# Reading a Binding Site One Substitution at a Time

The target is Ribonuclease P protein component 2, from Archaea.

Target sequence: MKPMLPTLKEKKRYIVFEIISDEKISSILAKKTISDDCLKFLGELGVSRSGLMIISDQFKDNIGIVKANNKYVDEVKTALSLIKKIDNKKVIVNTIGVSGTLKKAKIKFIEKMEAK

Starting antibody, VH then VL, each numbered sequentially along its own chain: VH: QVQLQESGPGLVKPSETLSLTCTVSGGSIPRVRVYWGWIRQPPGKGLEWIGSIHYTGLANYNPSLKSRVTISVDTSKNQFSLKMNSMTAADTAVYYCARRRRVYGSSTTKAPGDYFDYWGQGTLVTVSS VL: QSALTQPPSVSGAPGQRVAISCTGSSAIIRSGYYIHWYQQLPRTAPKLLIYGDKPPSSGVPDRFSGSQSGTSASLVITGLQPEDEADYFCQSKGTPFKPPVFGTGTKVTVL

A model of the two together, with the target as the first chain:
């Protein structure tokens, strides 16, 4: 059986989000809440089909990145927008932008808070 | 270096709508972790925050002004704007646009703190018949 | 309504130390909130002096420092200079769901 051509592989998108909160949210808490709530809103099938994955090592100062199948970007963005609380405290999860690579997502949509 | 410049009318009649524009140069409006704000100062008085907007369109307003204020962003012109309805004499002030940043501590016990690191020169708006 | 109180004025001779207090209720100022400070020279826009727990902003002399304890914060100017004559404002809060609150302002006069 011949291997599939590279162009037939599943395309991924990187969704940059900010957690708007009166608190600094830990990477662990952000991952847990996003995983739990996206499972609630998308269901097990939706999470599986979207290939939703939180890039935990890129989460800093309430800004993070999720990876998803390009066909499910809008569904994942919608699920993120439905998150209203983290640790029973009000939040808004705002989608900053979407890009085709992690490098572009970081450069285009994320910058150091300490830059002068 | 980032620079901000307010533009708009200096005189507004009572009950009319104020429209101000802030032009950003030396930097770009579409930036994460940066918000764009409006702050006013009545003559001889202190500072009052009006509202702020992120380039994605997410806006927040002073609750006491929220019913009559709209802030918008035009990334293609590198500008953001203030619209304030139903102006009265009490709204006479110098209006500043400013860039809003956020500081995070190393601990989760400290709330993030927003501050305004670059300000426009300000424009006096007088509400008079 | 601003409930973040500063003295209306303070004065000092060149070279002296002056301190500007900033006080309010625990709902507005407390150890869980960062305090920021702004300088407003006559007929100019405010300029950020100190934000968070950081050293003075770039271009701000190191004679400016801030401190905070409980429901009170302080801006200290050591070695007062004639160009320090200005209005000074503290700011508390400014989290996404809690509006920033500016202090009442303090006029510093250099004698």
């Amino acid at each position: 059986m011949k291997p599939m051509l590279p162009t037939l592989k599943e395309k991924k998108r990187y969704i940059v989000f900010e957690i708007i909160s009166d608190e600094k949210i830990s990477s662990i808490l952000a991952k847990k809440t996003i995983s739990d709530d996206c499972l609630k809103f998308l269901g097990e099938l939706g999470v599986s089909r979207s290939g939703l994955m939180i890039i935990s090592d890129q989460f800093k100062d309430n800004i993070g990145i999720v990876k998803a199948n390009n066909k499910y970007v809008d569904e994942v963005k919608t699920a993120l927008s439905l998150i209203k609380k983290i640790d029973n405290k009000k939040v808004i999860v705002n989608t900053i932008g979407v890009s085709g690579t992690l490098k572009k997502a970081k450069i285009k949509f994320i910058e150091k808070m300490e830059a002068k | 270096q980032v620079q901000l410049q307010e533009s708009g009318p200096g005189l507004v009649k009572p009950s009319e709508t104020l429209s101000l524009t802030c032009t950003v140069s030396g930097g770009s409006i579409p930036r994460v972790r940066v918000y764009w704000g409006w702050i006013r100062q009545p003559p001889g008085k202190g500072l009052e925050w009006i509202g702020s907007i992120h380039y994605t369109g997410l806006a927040n307003y002073n609750p006491s002004l929220k019913s009559r204020v709209t802030i918008s962003v035009d990334t293609s012109k590198n500008q953001f704007s203030l619209k304030m309805n139903s102006m009265t004499a009490a709204d006479t002030a110098v209006y500043y646009c400013a860039r809003r940043r956020r500081v995070y501590g190393s601990s989760t016990t400290k709330a993030p703190g927003d501050y305004f690191d670059y300000w426009g020169q300000g424009t006096l708006v007088t509400v008079s018949s | 309504q601003s409930a973040l109180t500063q003295p209306p004025s303070v004065s000092g001779a060149p070279g002296q130390r002056v301190a500007i207090s900033c006080t309010g209720s625990s709902a507005i100022i407390r150890s869980g909130y960062y305090i920021h400070w702004y300088q407003q020279l006559p007929r100019t826009a405010p300029k950020l002096l100190i934000y968070g727990d950081k050293p003075p902003s770039s271009g701000v002399p190191d004679r400016f420092s801030g401190s905070q304890s409980g429901t009170s914060a302080s801006l200290v100017i050591t070695g007062l200079q004639p160009e320090d004559e200005a209005d000074y404002f503290c700011q508390s809060k400014g989290t996404p769901f809690k509006p920033p609150v500016f202090g009442t302002g303090t006029k510093v006069t250099v004698l």

Every structure here is a computer model, and every change in binding is a prediction made from those modelled interfaces, not a measurement.

## Round 1: VL K54N and VL F97K

VL K54, in CDR-L2, has no steady contact with the target. VL F97, in CDR-L3, packs on target residues I20, D22, K90, V91 and I92, and its backbone hydrogen-bonds to D22. What happens when the first becomes asparagine and the second lysine?

Result: the variant is predicted to bind better and becomes the working design. N54 still touches nothing, and K97 keeps only its D22 contacts. The gains lie in VH: R31's side chain hydrogen-bonds to the backbone of target K112, R33's backbone bonds to E18, and H54 packs on I20. These may outweigh what F97 gave up, but the two substitutions are not separated.

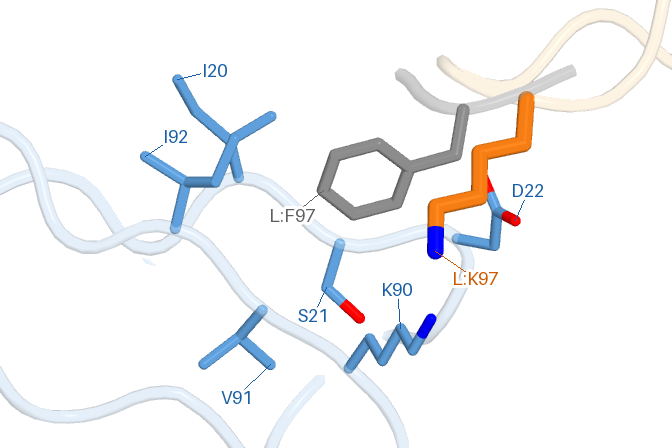
VL F97K, with the old side chain in gray, the new one in orange and target residues including I20, D22, K90 and I92 in blue. Throughout, dashed lines are the polar contacts of just the one model drawn; a bond that most other predictions lack is treated as absent in the text.

## Round 2: VH Y55G, VH S106R and VL P96F

In the working design, VH Y55 (CDR-H2) hydrogen-bonds to target N94, VH S106 (CDR-H3) lies at the edge of K24, and VL P96 (CDR-L3) packs on S21 and D22. Can a larger aromatic at VL 96 go together with glycine at 55 and arginine at 106?

Result: the trio is predicted to bind worse, so the working design stays. F96 does reach further, adding I20, I92 and a backbone hydrogen bond to D22. But G55 has no side chain with which to hold N94, a likely part of the cost. VH R31 and V32 also lose their contacts with K112 and M113.

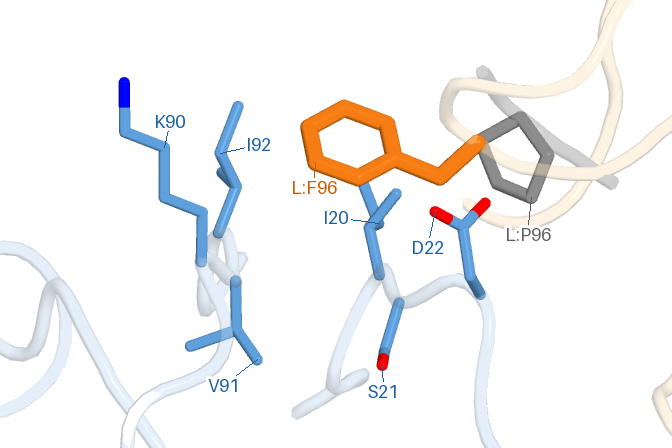
VL P96F beside target residues I20, S21, D22 and I92.

## Round 3: VH V32H and VL T95H

VH V32 (CDR-H1) packs on target I63, I96, M113 and E114, and pairs backbone to backbone with M113. VL T95 (CDR-L3) hydrogen-bonds to D22. Would histidine serve at both places?

Result: this version is predicted to bind worse and is set aside. Both histidines make contacts: H32 adds a side-chain bond to the backbone of F109, and H95 still bonds to D22. Meanwhile VH R33 loses its hydrogen bonds to E18, K60 and D61. One possible reason for the drop is that histidine is more polar than valine beside I63, I96 and M113, though the contacts don't settle it.

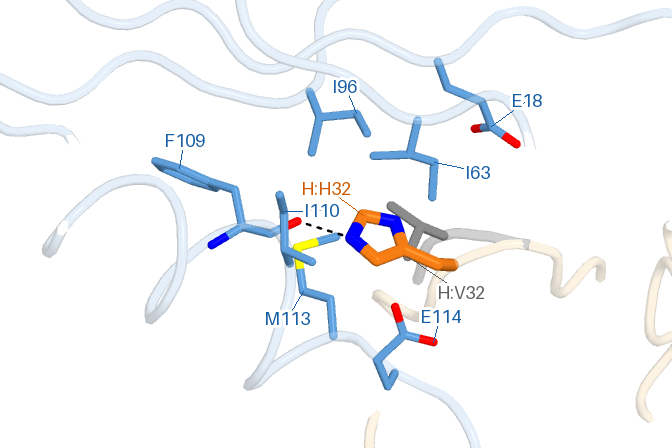
VH V32H near target residues I63, I96, F109 and M113.

## Round 4: VH L58R and VH G105W

VH L58 (CDR-H2) packs on target I92, while the backbone of VH G105 (CDR-H3) hydrogen-bonds to K24. One substitution brings in a charge, the other a large aromatic ring. Does the interface accept them?

Result: the pair is predicted to bind far worse, and the working design is unchanged. The model finds no pose it trusts, so the new contacts can't be read. Arginine's charge is probably a poor match for greasy I92, but the tryptophan may be equally to blame.

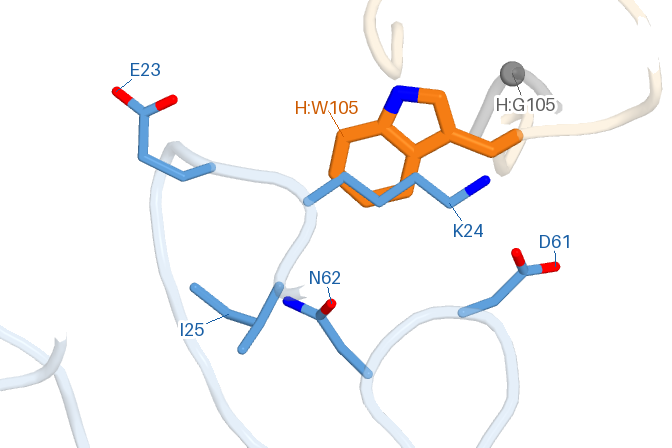
VH G105W, laid onto the earlier design's pose, near target residues K24, D61 and N62.

## Round 5: VH R33Q and VH P112R

VH R33 (CDR-H1) is busy. Its side chain hydrogen-bonds to the backbones of target K60 and D61, packs on I63 and forms a salt bridge with E114, while its own backbone bonds to E18. VH P112 (CDR-H3) packs on E23 and K24. Can glutamine replace the first and arginine the second?

Result: the double variant is predicted to bind far worse and is not kept. Glutamine is polar but uncharged, so it cannot form the salt bridge with E114, which may explain part of the loss. With no confident modelled pose, the role of R112 stays unknown.

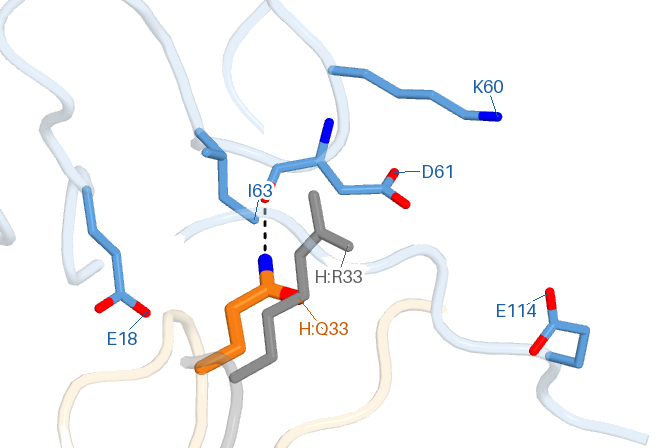
VH R33Q among target residues E18, K60, D61, I63 and E114.

## Round 6: VH R31K, VH R99T and VH T108V

VH R31 (CDR-H1) hydrogen-bonds through its side chain to the backbone of target K112 and packs on M113. In CDR-H3, R99 grazes A115 and K116, and T108 grazes K24. Is lysine a fair stand-in for R31 when threonine and valine arrive at the other two?

Result: the combination is predicted to bind far worse, leaving the working design in place. K31 keeps the positive charge but loses the bond to K112 and most of its contact with M113, which suggests that charge alone is not enough here. T99 touches nothing, while V108 gains packing on K24 and S26. VH V32, R33 and H54 each lose a contact too.

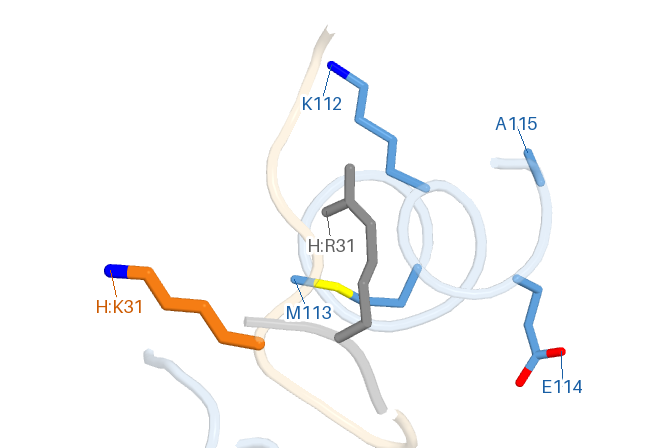
VH R31K by target residues K112, M113 and A115.

## Round 7: VH R33E and VH T108Y

Position 33 of VH is tested again, this time with its charge reversed, while T108, at the edge of target K24, becomes tyrosine. Can a negative side chain work where R33 sat?

Result: the variant is predicted to bind far worse, and the working design carries on. Glutamate would sit near target E18, D61 and E114, all acidic, so repulsion is a reasonable inference. The modelled pose is too uncertain to show what either new residue does.

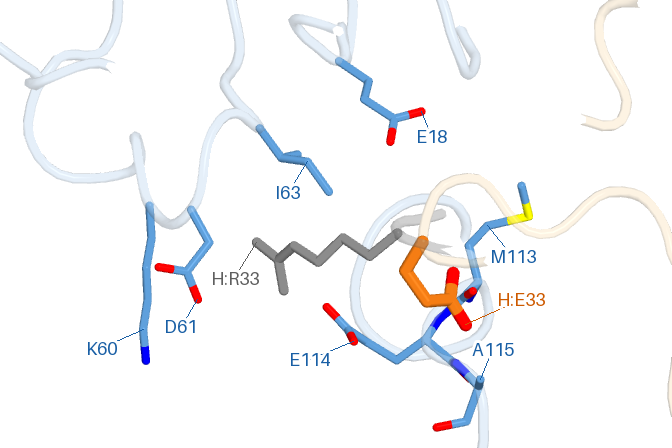
VH R33E, laid onto the earlier design's pose, near target residues E18, D61 and E114.

## Round 8: VH L58N and VL P96S

Here VH L58, which packs on target I92, becomes asparagine, and VL P96, which packs on S21 and D22, becomes serine. Can smaller polar groups hold these two spots?

Result: the pair is predicted to bind far worse and is dropped. N58 makes no steady contact, and S96 only grazes I20 and D22. Polar asparagine is likely a weak partner for I92. VL K97 gains a side-chain bond to the backbone of K90, but VH R101 loses its contacts with A115 and V32 its backbone pairing with M113.

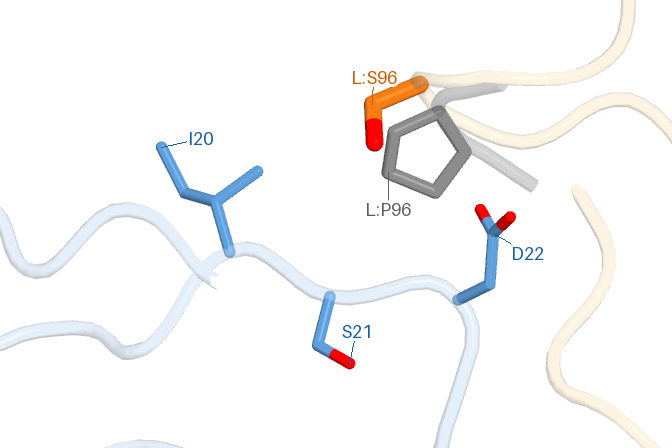
VL P96S beside target residues I20, S21 and D22.

## Round 9: VH R99L, VH Y104P and VH S106D

All three sit in CDR-H3. VH Y104 packs on target K24, D61 and N62, R99 grazes A115 and K116, and S106 grazes K24. Could an aspartate near K24 make up for losing the tyrosine ring and the arginine?

Result: the triple variant is predicted to bind far worse, so nothing is carried forward. Proline has no aromatic ring to cover K24, D61 and N62, a plausible source of trouble. No reliable pose emerges, and the three effects cannot be told apart.

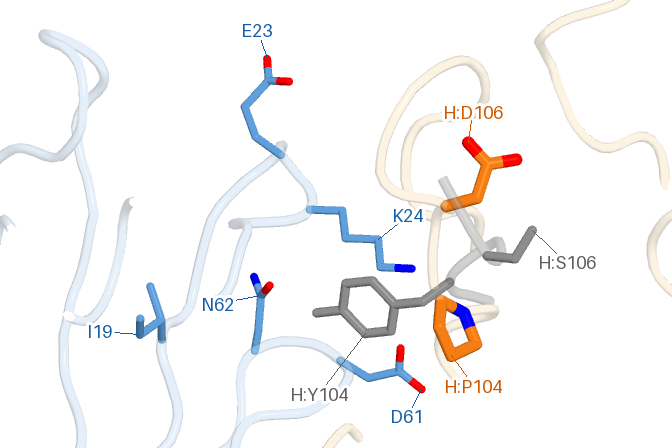
VH Y104P and VH S106D, laid onto the earlier design's pose, near target residues K24, D61 and N62.

## Round 10: VH Y55L, VH R99H and VH P112K

VH Y55 hydrogen-bonds to target N94, R99 lies at the edge of A115 and K116, and P112 packs on E23 and K24. Is leucine's bulk enough at 55, with histidine and lysine at the other two?

Result: this design is predicted to bind far worse, and the working design stands. Leucine is nonpolar and cannot replace the hydrogen bond to N94, which may be part of the answer. The model is unsure of the pose, so the shares of H99 and K112 remain open.

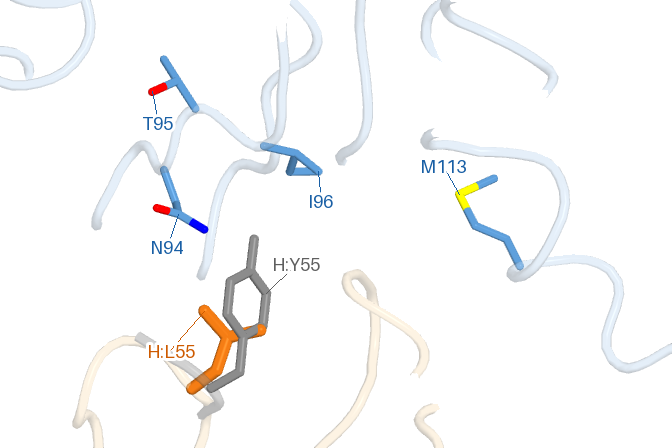
VH Y55L near target residues N94, I96 and M113.

## Round 11: VH Y55V and VH Y104R

Both substitutions remove a tyrosine: VH Y55, bonded to target N94, becomes valine, and VH Y104, packed on K24, D61 and N62, becomes arginine. Does the surface need those rings?

Result: the pair is predicted to bind far worse and goes no further. Valine cannot make the side-chain hydrogen bond to N94, and arginine puts a positive charge near positive K24. Either could contribute, but there is no dependable pose to check against.

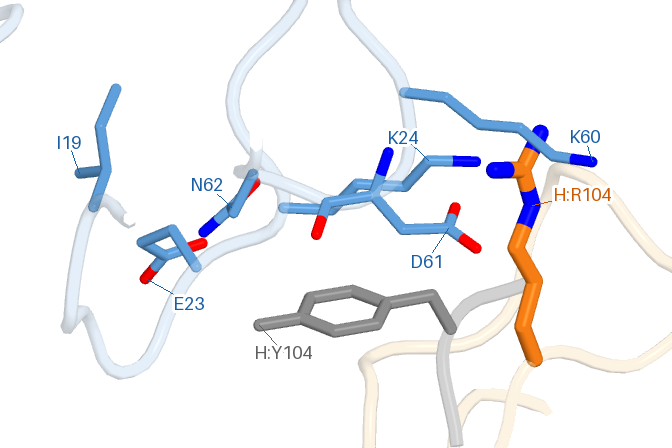
VH Y104R, laid onto the earlier design's pose, near target residues K24, D61 and N62.

## Round 12: VH H54Y and VL Y34D

VH H54 (CDR-H2) hydrogen-bonds to target E18 and packs on I20. VL Y34 (CDR-L1) has no steady target contact. What do tyrosine at the first and aspartate at the second bring?

Result: the variant is predicted to bind far better and becomes the new working design. Y54 keeps the bond to E18 and packs on both E18 and I20, so its larger aromatic side chain probably helps. D34 still touches nothing. Elsewhere VH V34 now packs on A115 and Y104 bonds to N62, although R33 gives up its hydrogen bonds to E18, K60 and D61.

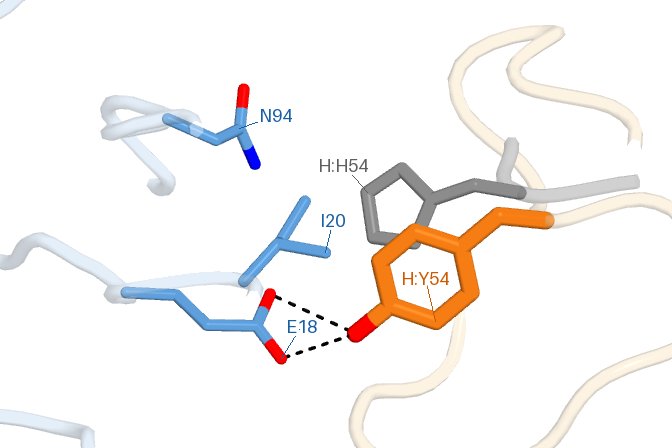
VH H54Y beside target residues E18, I20 and N94.

## Round 13: VH Y104F, VH S107G and VL K97F

In this working design, VH Y104 packs on target K24, D61 and N62 and bonds to N62. VH S107 grazes K24, and VL K97 has no steady contact. What if 104 loses its hydroxyl, 107 its side chain, and VL 97 returns to phenylalanine?

Result: the trio is predicted to bind better and is carried forward. F104 keeps the packing without the N62 bond, and G107 touches nothing. F97 again packs on I20, D22, K90, V91 and I92, with its backbone bonded to D22, a broad contact that may drive the gain. VH R33 also recovers its bonds to the backbones of K60 and D61.

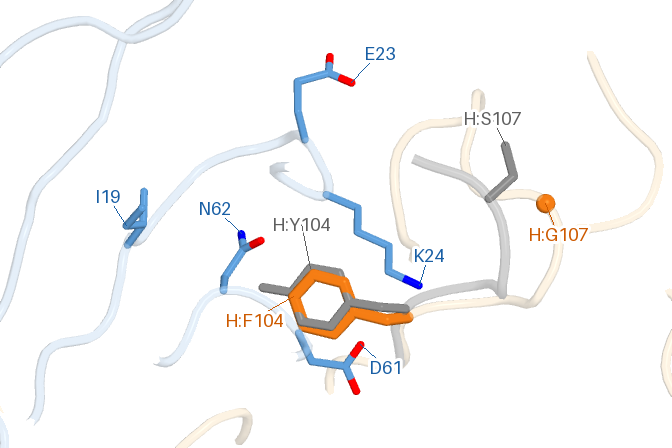
VH Y104F and VH S107G near target residues K24, D61 and N62.

## Round 14: VH P30V and VL K98R

VH P30 (CDR-H1) grazes target M113, and VL K98 (CDR-L3) grazes D22. Do valine and arginine turn these light touches into something useful?

Result: predicted binding is about the same, so the working design is retained. V30 now packs on M113, and R98 packs on D22 and forms a salt bridge with it. The contacts don't explain why these additions bring no predicted gain.

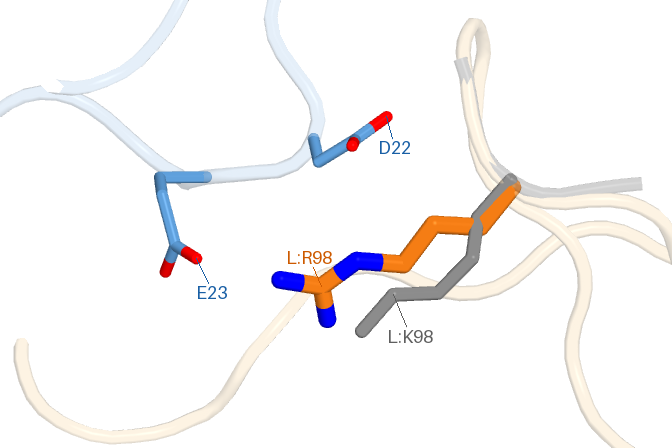
VL K98R near target residues D22 and E23.

## Round 15: VH P30I and VH F104V

Position 30 gets another nonpolar side chain, isoleucine, while VH F104, packed on target K24, D61 and N62, becomes valine. Can a smaller nonpolar group do the ring's work?

Result: the pair is predicted to bind worse, and the working design remains. I30 packs on M113, but V104 loses N62, as expected of a smaller side chain. VH R31 also loses its bond to the backbone of K112, and P112 its packing on E23.

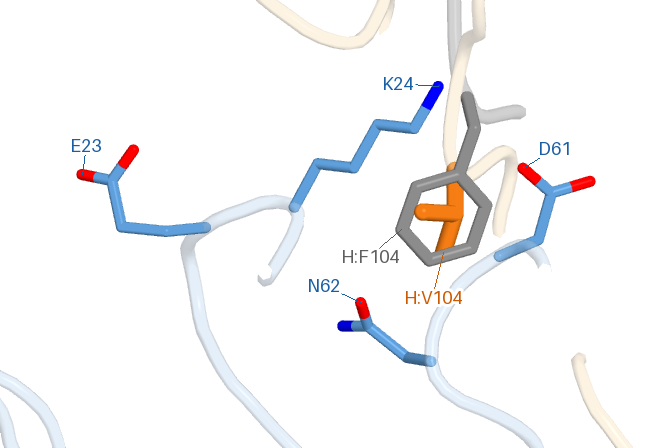
VH F104V near target residues K24, D61 and N62.

## The best design

The best design is the one from round 13, predicted to bind far better than the start. It differs by VH H54Y, Y104F and S107G and VL Y34D and K54N; VL 97 is phenylalanine, as it was at first.

Final sequence: VH: QVQLQESGPGLVKPSETLSLTCTVSGGSIPRVRVYWGWIRQPPGKGLEWIGSIYYTGLANYNPSLKSRVTISVDTSKNQFSLKMNSMTAADTAVYYCARRRRVFGSGTTKAPGDYFDYWGQGTLVTVSS VL: QSALTQPPSVSGAPGQRVAISCTGSSAIIRSGYDIHWYQQLPRTAPKLLIYGDNPPSSGVPDRFSGSQSGTSASLVITGLQPEDEADYFCQSKGTPFKPPVFGTGTKVTVL

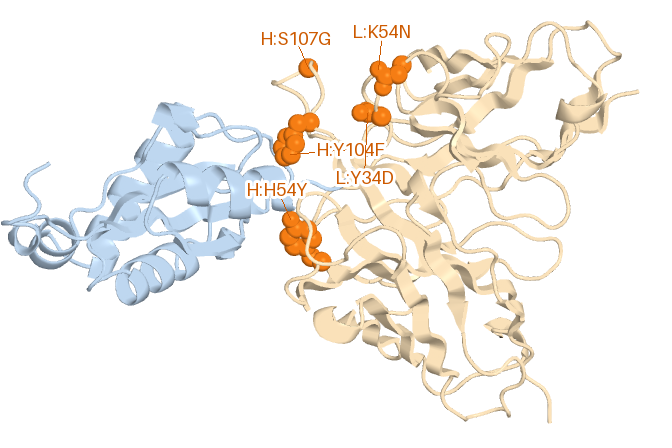
The whole final complex, with the target in pale blue, the binder in pale orange and the changed side chains as orange spheres.

## What this target wants from a binder

The predictions favor arginine at VH 33, where it reaches the backbones of target K60 and D61. Glutamine and glutamate both came in far worse designs, and an acid there faces acidic neighbors. Arginine also looks preferable to lysine at VH 31, near K112 and M113.

Around I20 and I92, they favor leucine at VH 58 and tyrosine at VH 54, which also bonds to E18. Arginine and asparagine at 58 both accompanied large losses. Tyrosine suits VH 55, beside N94; glycine, leucine and valine all appeared in weaker designs.

At VH 104, an aromatic ring seems right over K24, D61 and N62. Tyrosine and phenylalanine both serve, while proline, arginine and valine came with losses. In VL, phenylalanine at 97 offers the broadest contact, though lysine was tolerated earlier, and proline at 96 has outlasted phenylalanine and serine.

What to avoid, then, is charge or small polar groups against the isoleucines, acid near E18, D61 and E114, and loss of the rings at VH 55 and 104. Every round combined substitutions, so these are leanings, not isolated effects. Added contacts are no guarantee either, as VH P30V and VL K98R show.